# Reading a minibinder interface on dihydroneopterin aldolase

The starting design was an 85-residue minibinder that laid its β-strands across helices and loops of the target, 7,8-dihydroneopterin aldolase from Actinomycetes. All structures and binding effects described here were computed, and none was measured.

Target sequence: MFARHQSASGPTAGRGVRSEHTGAESVRPVRPARRDVIRLMGISAVGHHGVFEAEKREGQPFAVDVVMHVDVAEAAATDDLTKTVNYAEVGDLVAGFIMGEPFDLIETLADRIAGTILQTQPLAGTVEVTVHKPQAPLPHEFHDVQVTVVRDRADLEASR

Starting binder: MKIESMELPEIKEGQKPSYTVIVDGEEYVLQIIAPSNGYAYYVFYRVERSESGRRRLIDVAVFKVPIEELSEEKLKEVVLEKLSQ

Computed backbone of the complex, before any changes:
């Protein structure tokens, strides 16, 4: 019965791994951080992104989805907004990019949005940005054209 | 290090312009993004040009300025600061 009780007390709490004197090398597993996600979906505005002159002149609707990988455990434990991503700020910046200086490619737009989020939200580890261009000038019936980029902090450092 | 020019092109209605900035003969772009929570946000790029004349924008910095402190002089100050880092 007691044989399983390794527990946890003393601070140890007894269950702890404490192999202080066995002579064996202890390898602590890397515990995956909680991979919490904040999603900001469907920020929409008219933008002028595109390669064709008509797109640059007339504009068309775009929408952007943002998925931010973050550990929100401290924010949740303390009810402290400074311990999480400021998604209101993210929304403002995304809208600014949509309405801002046009790019030829939505791949570029998505890449720049992702980079800016990483630079302004230090708590975000990985950012996924999807740009929707449902009125892309294609000679086909279709629902949407989407480009998703995925960027992390290593990508940010490499782009510098 | 000297800013030789920082110019905002004439604005087409409904579009947000970006500054073209020349520092020590090199071309940069300062993109105006958005106000948020009392700050004005910018992305600062270095311009690289290929032999064919195509340009690429290379990220230098993202920064913000309190709106009540916003001026062209303040923006020039921040640009020089970011280039010295």
């Amino acid at each position: 019965m007691f044989a399983r009780h390794q527990s946890a007390s003393g601070p140890t709490a007894g269950r702890g791994v404490r192999s202080e004197h066995t002579g064996a090398e202890s390898v602590r597993p890397v515990r995956p951080a909680r991979r919490d996600v904040i999603r900001l979906m469907g920020i929409s505005a008219v933008g002028h992104h595109g390669v064709f002159e008509a797109e640059k002149r007339e504009g068309q609707p775009f929408a952007v989805d943002v998925v931010m990988h973050v550990d929100v455990a401290e924010a949740a434990a303390t009810d402290d907004l400074t311990k999480t991503v400021n998604y209101a700020e993210v929304g403002d910046l995304v809208a600014g990019f949509i309405m801002g200086e046009p790019f030829d490619l939505i791949e570029t737009l998505a890449d720049r949005i992702a980079g800016t989020i990483l630079q302004t939200q230090p708590l975000a580890g990985t950012v996924e940005v999807t740009v929707h261009k449902p009125q892309a000038p294609l000679p086909h019936e279709f629902h949407d054209v989407q480009v998703t980029v995925v960027r992390d902090r290593a990508d940010l450092e490499a782009s510098r | 290090m000297k800013i030789e020019s920082m110019e905002l092109p004439e604005i087409k209605e409904g579009q947000k312009p970006s500054y073209t900035v020349i520092v020590d003969g090199e071309e940069y772009v300062l993109q105006i993004i958005a106000p948020s929570n009392g700050y004005a946000y910018y992305v600062f790029y270095r311009v690289e040009r290929s032999e064919s004349g195509r340009r690429r924008l290379i990220d230098v910095a993202v920064f913000k300025v309190p709106i009540e402190e916003l001026s062209e002089e303040k923006l020039k100050e921040v640009v020089l600061e970011k280039l010295s880092q």

Binder Q31, I33 and Y41 covered a nonpolar helical patch around target L93 and F97. Polar links surrounded it: binder Y41 to target E89, S36 to D92, S18 and R55 to E101, and D59 to R112.

Each candidate carried one or two swaps in the binder and was compared with the reference, the best design up to that point.

## 1. Y41F and L57V

Predicted affinity was much lower with Y41F in strand 4 and L57V in strand 5, and no reliable pose emerged. Phenylalanine lacks the hydroxyl that had hydrogen-bonded to target E89. L57 had bonded to target R112 through its backbone, which valine retains, though the swaps' effects could not be separated.

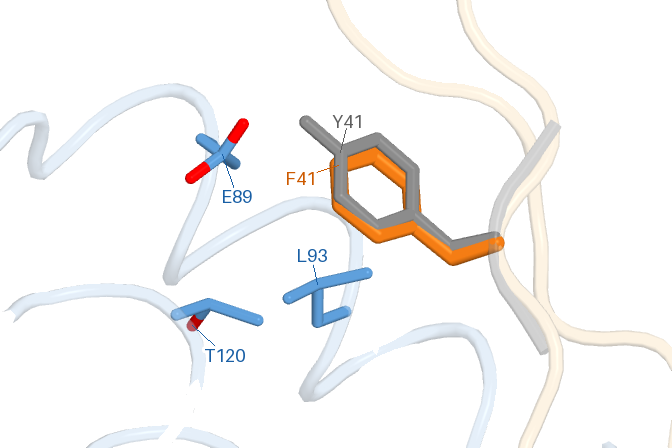
Y41F overlaid on the reference pose near target E89, L93 and T120, with the old side chain gray, the new one orange and target residues blue. Only one of the repeated predictions is pictured each time, with dashes for its possible hydrogen bonds; the discussion ignores those that don't recur across predictions.

## 2. S18E and Q31M

Pairing S18E in strand 2 with Q31M in strand 3 lowered predicted affinity sharply and left the placement uncertain. S18 had hydrogen-bonded to target E101, which a glutamate would probably repel. Methionine might also have disturbed the fit of Q31 against target F97.

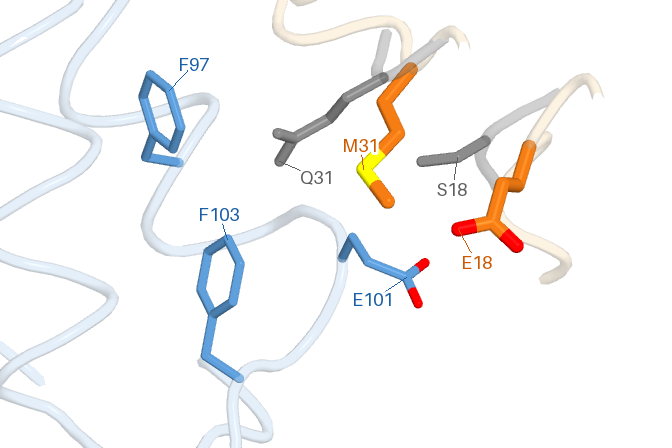
Q31M and S18E with target F97, E101 and F103.

## 3. S18A and D59E

S18A, with D59E in strand 5, gave far lower predicted affinity and no dependable pose. Alanine cannot hydrogen-bond to target E101 as serine did. Glutamate keeps the charge of D59, but its extra length may have misaligned the salt bridge to target R112.

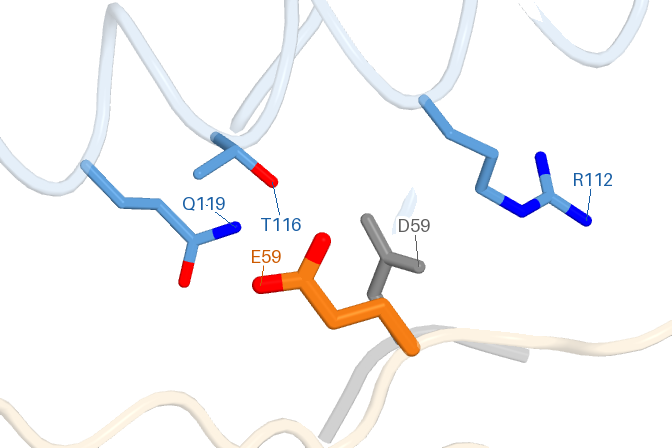
D59E overlaid on the reference pose near target R112, T116 and Q119.

## 4. D59R

D59R alone made predicted affinity much lower, and the binder could not be placed reliably. The swap put a positive charge where aspartate had paired with target R112, presumably turning attraction into repulsion.

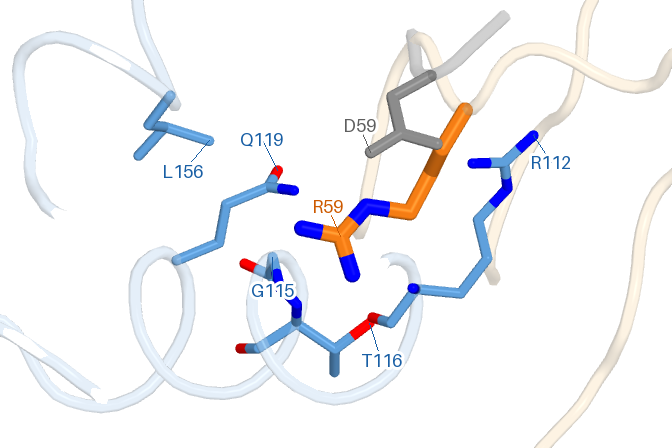
D59R overlaid on the reference pose near target R112, T116 and Q119.

## 5. K16R

The loop swap K16R raised predicted affinity, making this candidate the reference. Lysine had rested against target M99 and G100, whereas arginine lay along G96 and M99, perhaps helped by its broad, flat tip. Binder V29 also reached target E101, while Q31 met G100 and hydrogen-bonded to the E101 backbone.

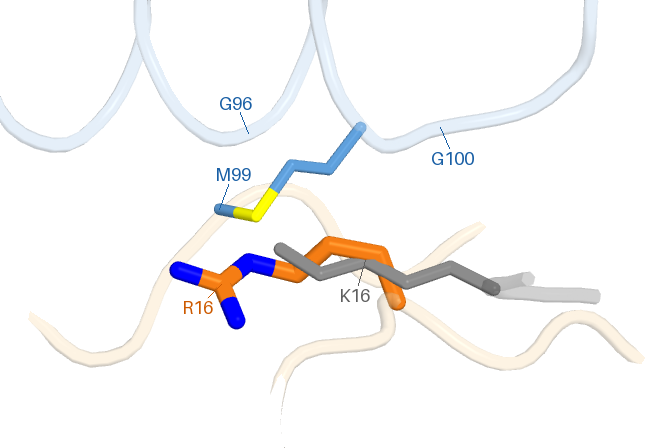
K16R with target G96, M99 and G100.

## 6. I33V and N37E

With I33V in strand 3 and N37E in the following loop, predicted affinity was lower. Valine kept isoleucine's contacts with target L93, G96 and F97, but may have filled the space less well. N37 had grazed target N86, and glutamate brought negative charge near target E89 too. Binder Q15 gained hydrogen bonds, while R16, S18 and V29 lost packing.

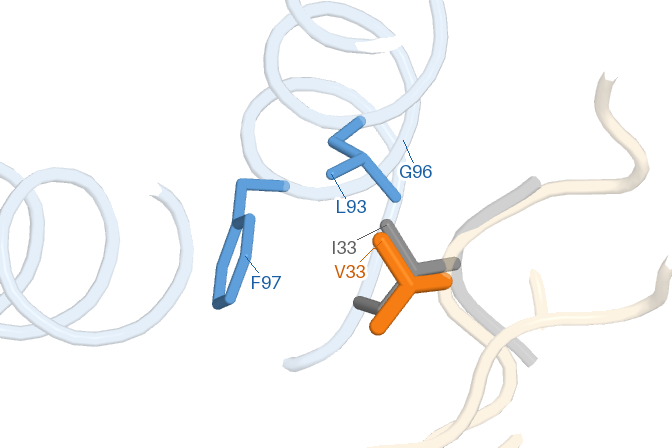
I33V with target L93, G96 and F97.

## 7. I33Y and Y45F

Predicted affinity fell steeply for I33Y with Y45F in strand 4, and no convincing pose remained. Tyrosine may have been too bulky for the place I33 held against target L93, G96 and F97. Y45, which had touched target F103, lost its hydroxyl in the same candidate.

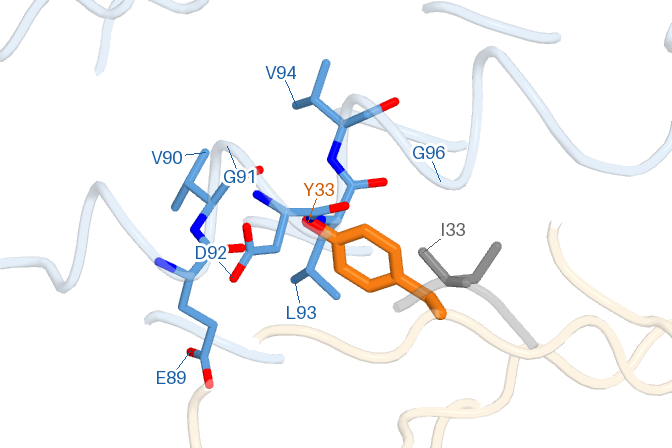
I33Y overlaid on the reference pose near target D92, L93 and G96.

## 8. P35L and S36Y

P35L and S36Y, neighbors in strand 3, lowered predicted affinity. Leucine only brushed target D92, as proline had. Tyrosine gave up serine's hydrogen bond to D92 for one to target N86 and lay against A88 and E89, possibly a poor trade.

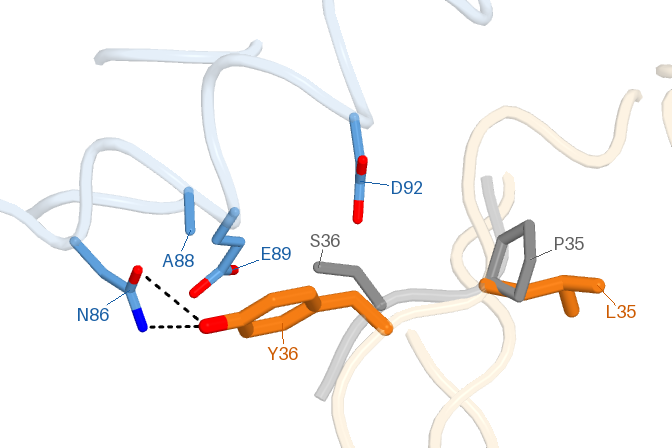
S36Y and P35L with target N86, A88, E89 and D92.

## 9. Y41M

Y41M on its own gave lower predicted affinity. Methionine still touched target E89, L93 and T120 but lost the hydrogen bond to E89, and a new salt bridge from binder K64 to E89 did not compensate. Tyrosine's hydroxyl, its rigid ring, or both probably mattered.

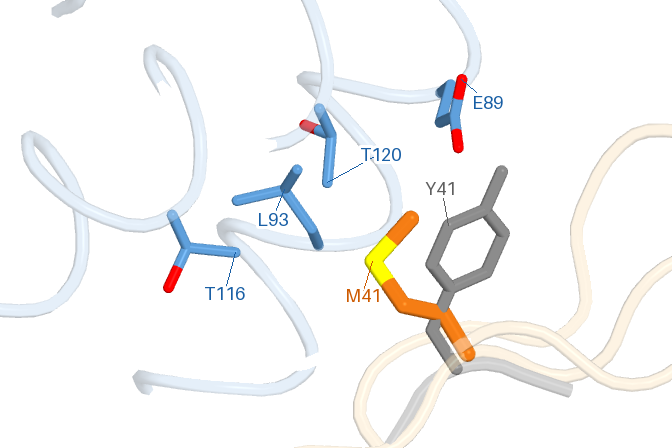
Y41M with target E89, L93 and T120.

## 10. L57Y and I58P

The strand 5 swaps L57Y and I58P brought much lower predicted affinity and an unresolved pose. L57 had leaned on target E101 and bonded to R112 through its backbone, while I58 only skimmed R112. Proline lacks a backbone NH and may have distorted the strand, or tyrosine may have crowded it.

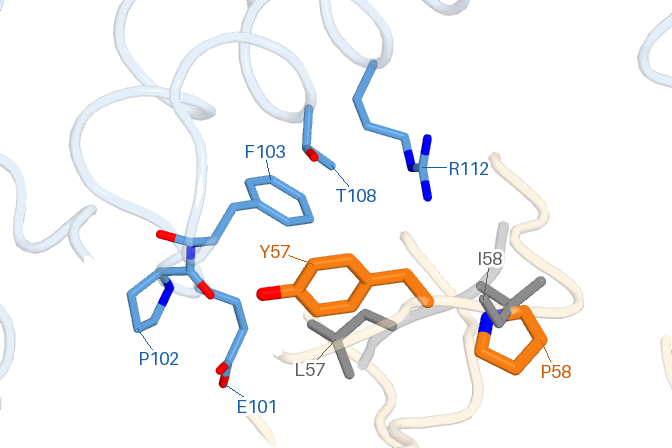
L57Y and I58P overlaid on the reference pose near target E101, F103 and R112.

## 11. S18I and D59E

For S18I with D59E, predicted affinity was far lower, with no trustworthy placement. Isoleucine offers target E101 no hydrogen bond, and the acid facing target R112 was again lengthened. As in candidate 3, either swap could have been responsible.

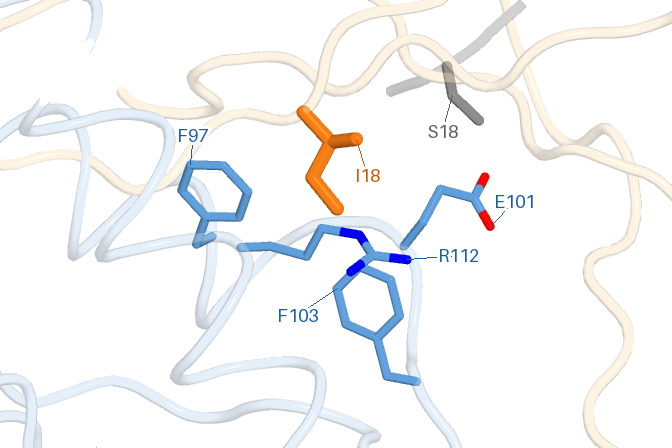
S18I overlaid on the reference pose near target F97, E101 and F103.

## 12. R54Q and D59S

R54Q and D59S, both in strand 5, sent predicted affinity much lower and left the pose in doubt. R54 had formed a salt bridge with target D104, and D59 with target R112. Neutral side chains can sustain neither, which plausibly loosened this strand's hold.

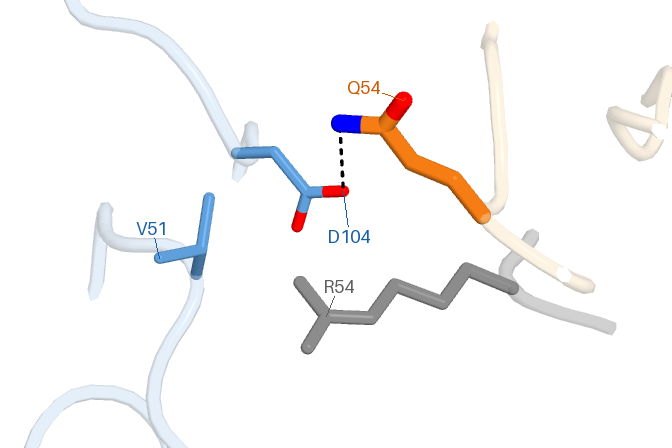
R54Q with target V51 and D104.

## 13. Q15M and T20R

Predicted affinity was higher with Q15M in the loop and T20R in strand 2, and both were carried forward. Neither old residue had a steady target contact in the reference, nor did the new arginine. Methionine settled against target H48 and P102, whose rings suit a flexible nonpolar chain. Binder R16 gained a backbone-to-backbone hydrogen bond with target M99, although S18 and Q31 shed some contacts.

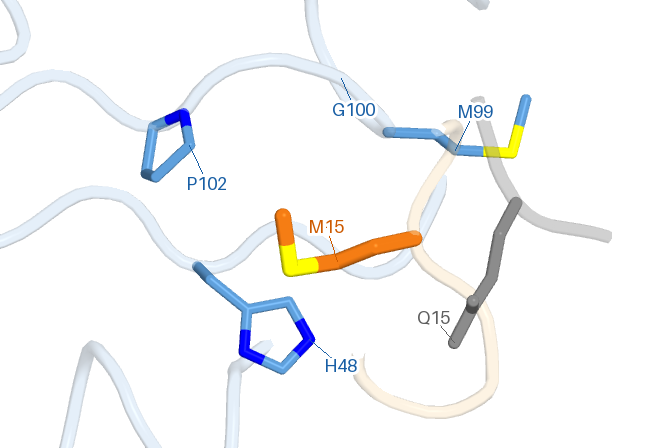
Q15M with target H48, M99, G100 and P102.

## 14. S36Y and R55P

S36Y with R55P in strand 5 made predicted affinity far lower, and no clear pose formed. The swaps removed the serine bonded to target D92 and the arginine paired with target E101. S36Y had kept a pose in candidate 8, which cast some suspicion on the proline.

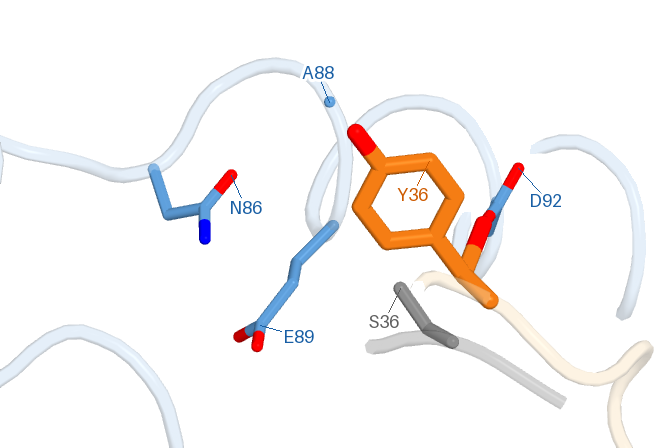
S36Y with target N86, A88, E89 and D92.

## 15. R16F and S36Y

Much lower predicted affinity followed R16F with S36Y, and the placement was unreliable. R16 had lain along target G96 and M99 and bonded to the M99 backbone. A rigid ring may have fitted poorly there, compounding the loss of the serine at target D92.

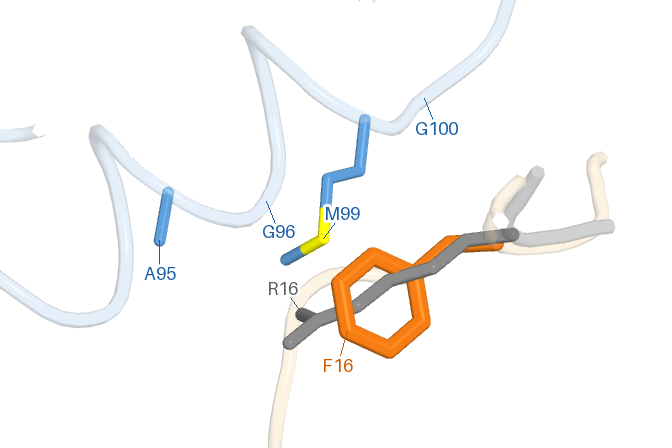
R16F with target A95, G96, M99 and G100.

## 16. I11Q and K12P

The loop swaps I11Q and K12P gave higher predicted affinity, and this candidate became the reference. Position 11 had no lasting target contact before or after. K12 had sat against target R57, a like charge, whereas proline met target H48, and binder M15 added target G100. Proline may have steadied the loop, though it was never tested alone.

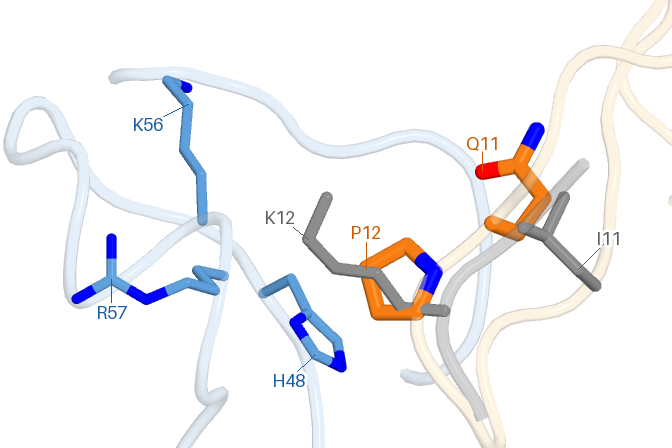
K12P and I11Q with target H48, K56 and R57.

## 17. V43I and Y45H

Predicted affinity was lower for V43I with Y45H, both in strand 4. Isoleucine reached target F97 and histidine reached target F103, which the old residues had only brushed. Among other shifts, binder A34 lost target D92 and L93, and M15 lost G100. Contacts were both gained and lost, leaving no clear explanation.

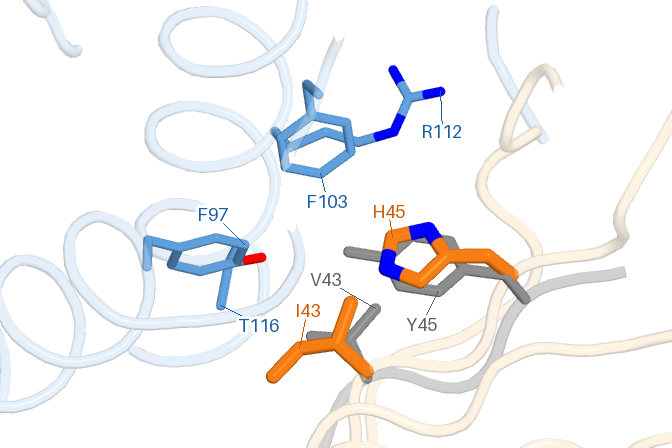
Y45H and V43I with target F97, F103, R112 and T116.

## 18. M15Q and I33M

M15Q with I33M lowered predicted affinity. Glutamine kept target G100 but lost H48 and P102, and binder P12 also left H48. Methionine at 33 added target G96 to L93 and F97, while binder A34 and Y41 lost some packing. The result was consistent with a useful role for M15, without isolating it.

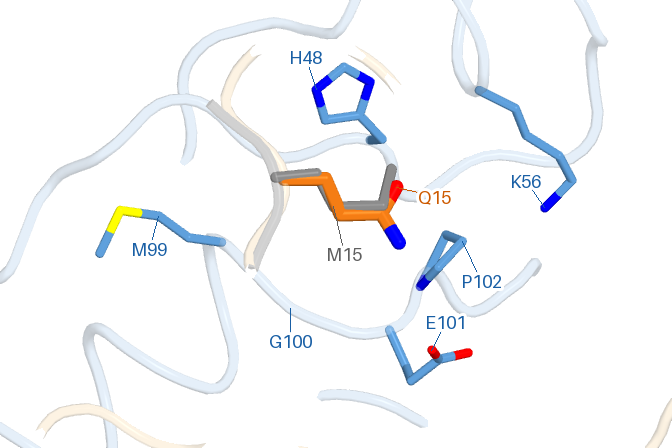
M15Q with target H48, G100 and P102.

## The resulting design

Candidate 16 was the best overall, carrying I11Q, K12P, Q15M, K16R and T20R. Its predicted affinity was much higher than that of the starting design. In its confidently modelled interface, binder R20 also formed a salt bridge with target E101.

Final binder: MKIESMELPEQPEGMRPSYRVIVDGEEYVLQIIAPSNGYAYYVFYRVERSESGRRRLIDVAVFKVPIEELSEEKLKEVVLEKLSQ

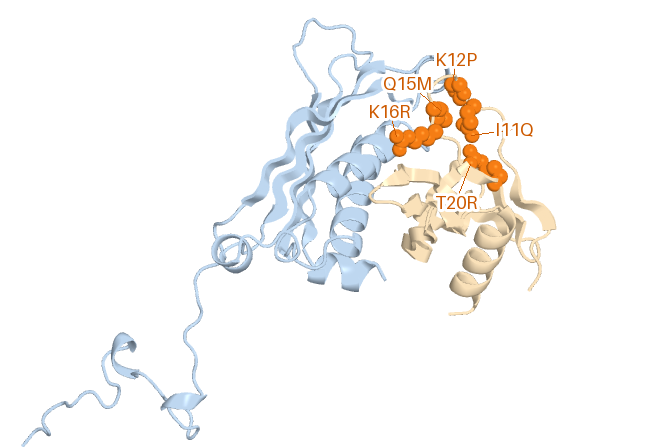
The whole final complex, with the target pale blue, the binder pale orange and side chains that differ from the start as orange spheres.

## What this target wants from a binder

The predictions favored a medium-sized nonpolar side chain, isoleucine, at binder position 33 against target L93 and F97, and tyrosine at 41 to combine packing with a hydrogen bond to target E89. Around that center they favored small hydroxyl side chains, S18 for target E101 and S36 for D92, and complementary charges: R54 for target D104, R20 and R55 for E101, and D59 for R112.

Every improvement included a swap in the binder loop spanning positions 11 to 16. There the predictions favored P12 and M15 against target H48 and P102, and R16 along target G96 and M99.

They disfavored reversing the charge at 59 and putting methionine at 41. Candidates that replaced S18 or S36, resized I33, or put proline in strand 5 also fared worse, but those swaps always came in pairs, so their individual costs remained uncertain.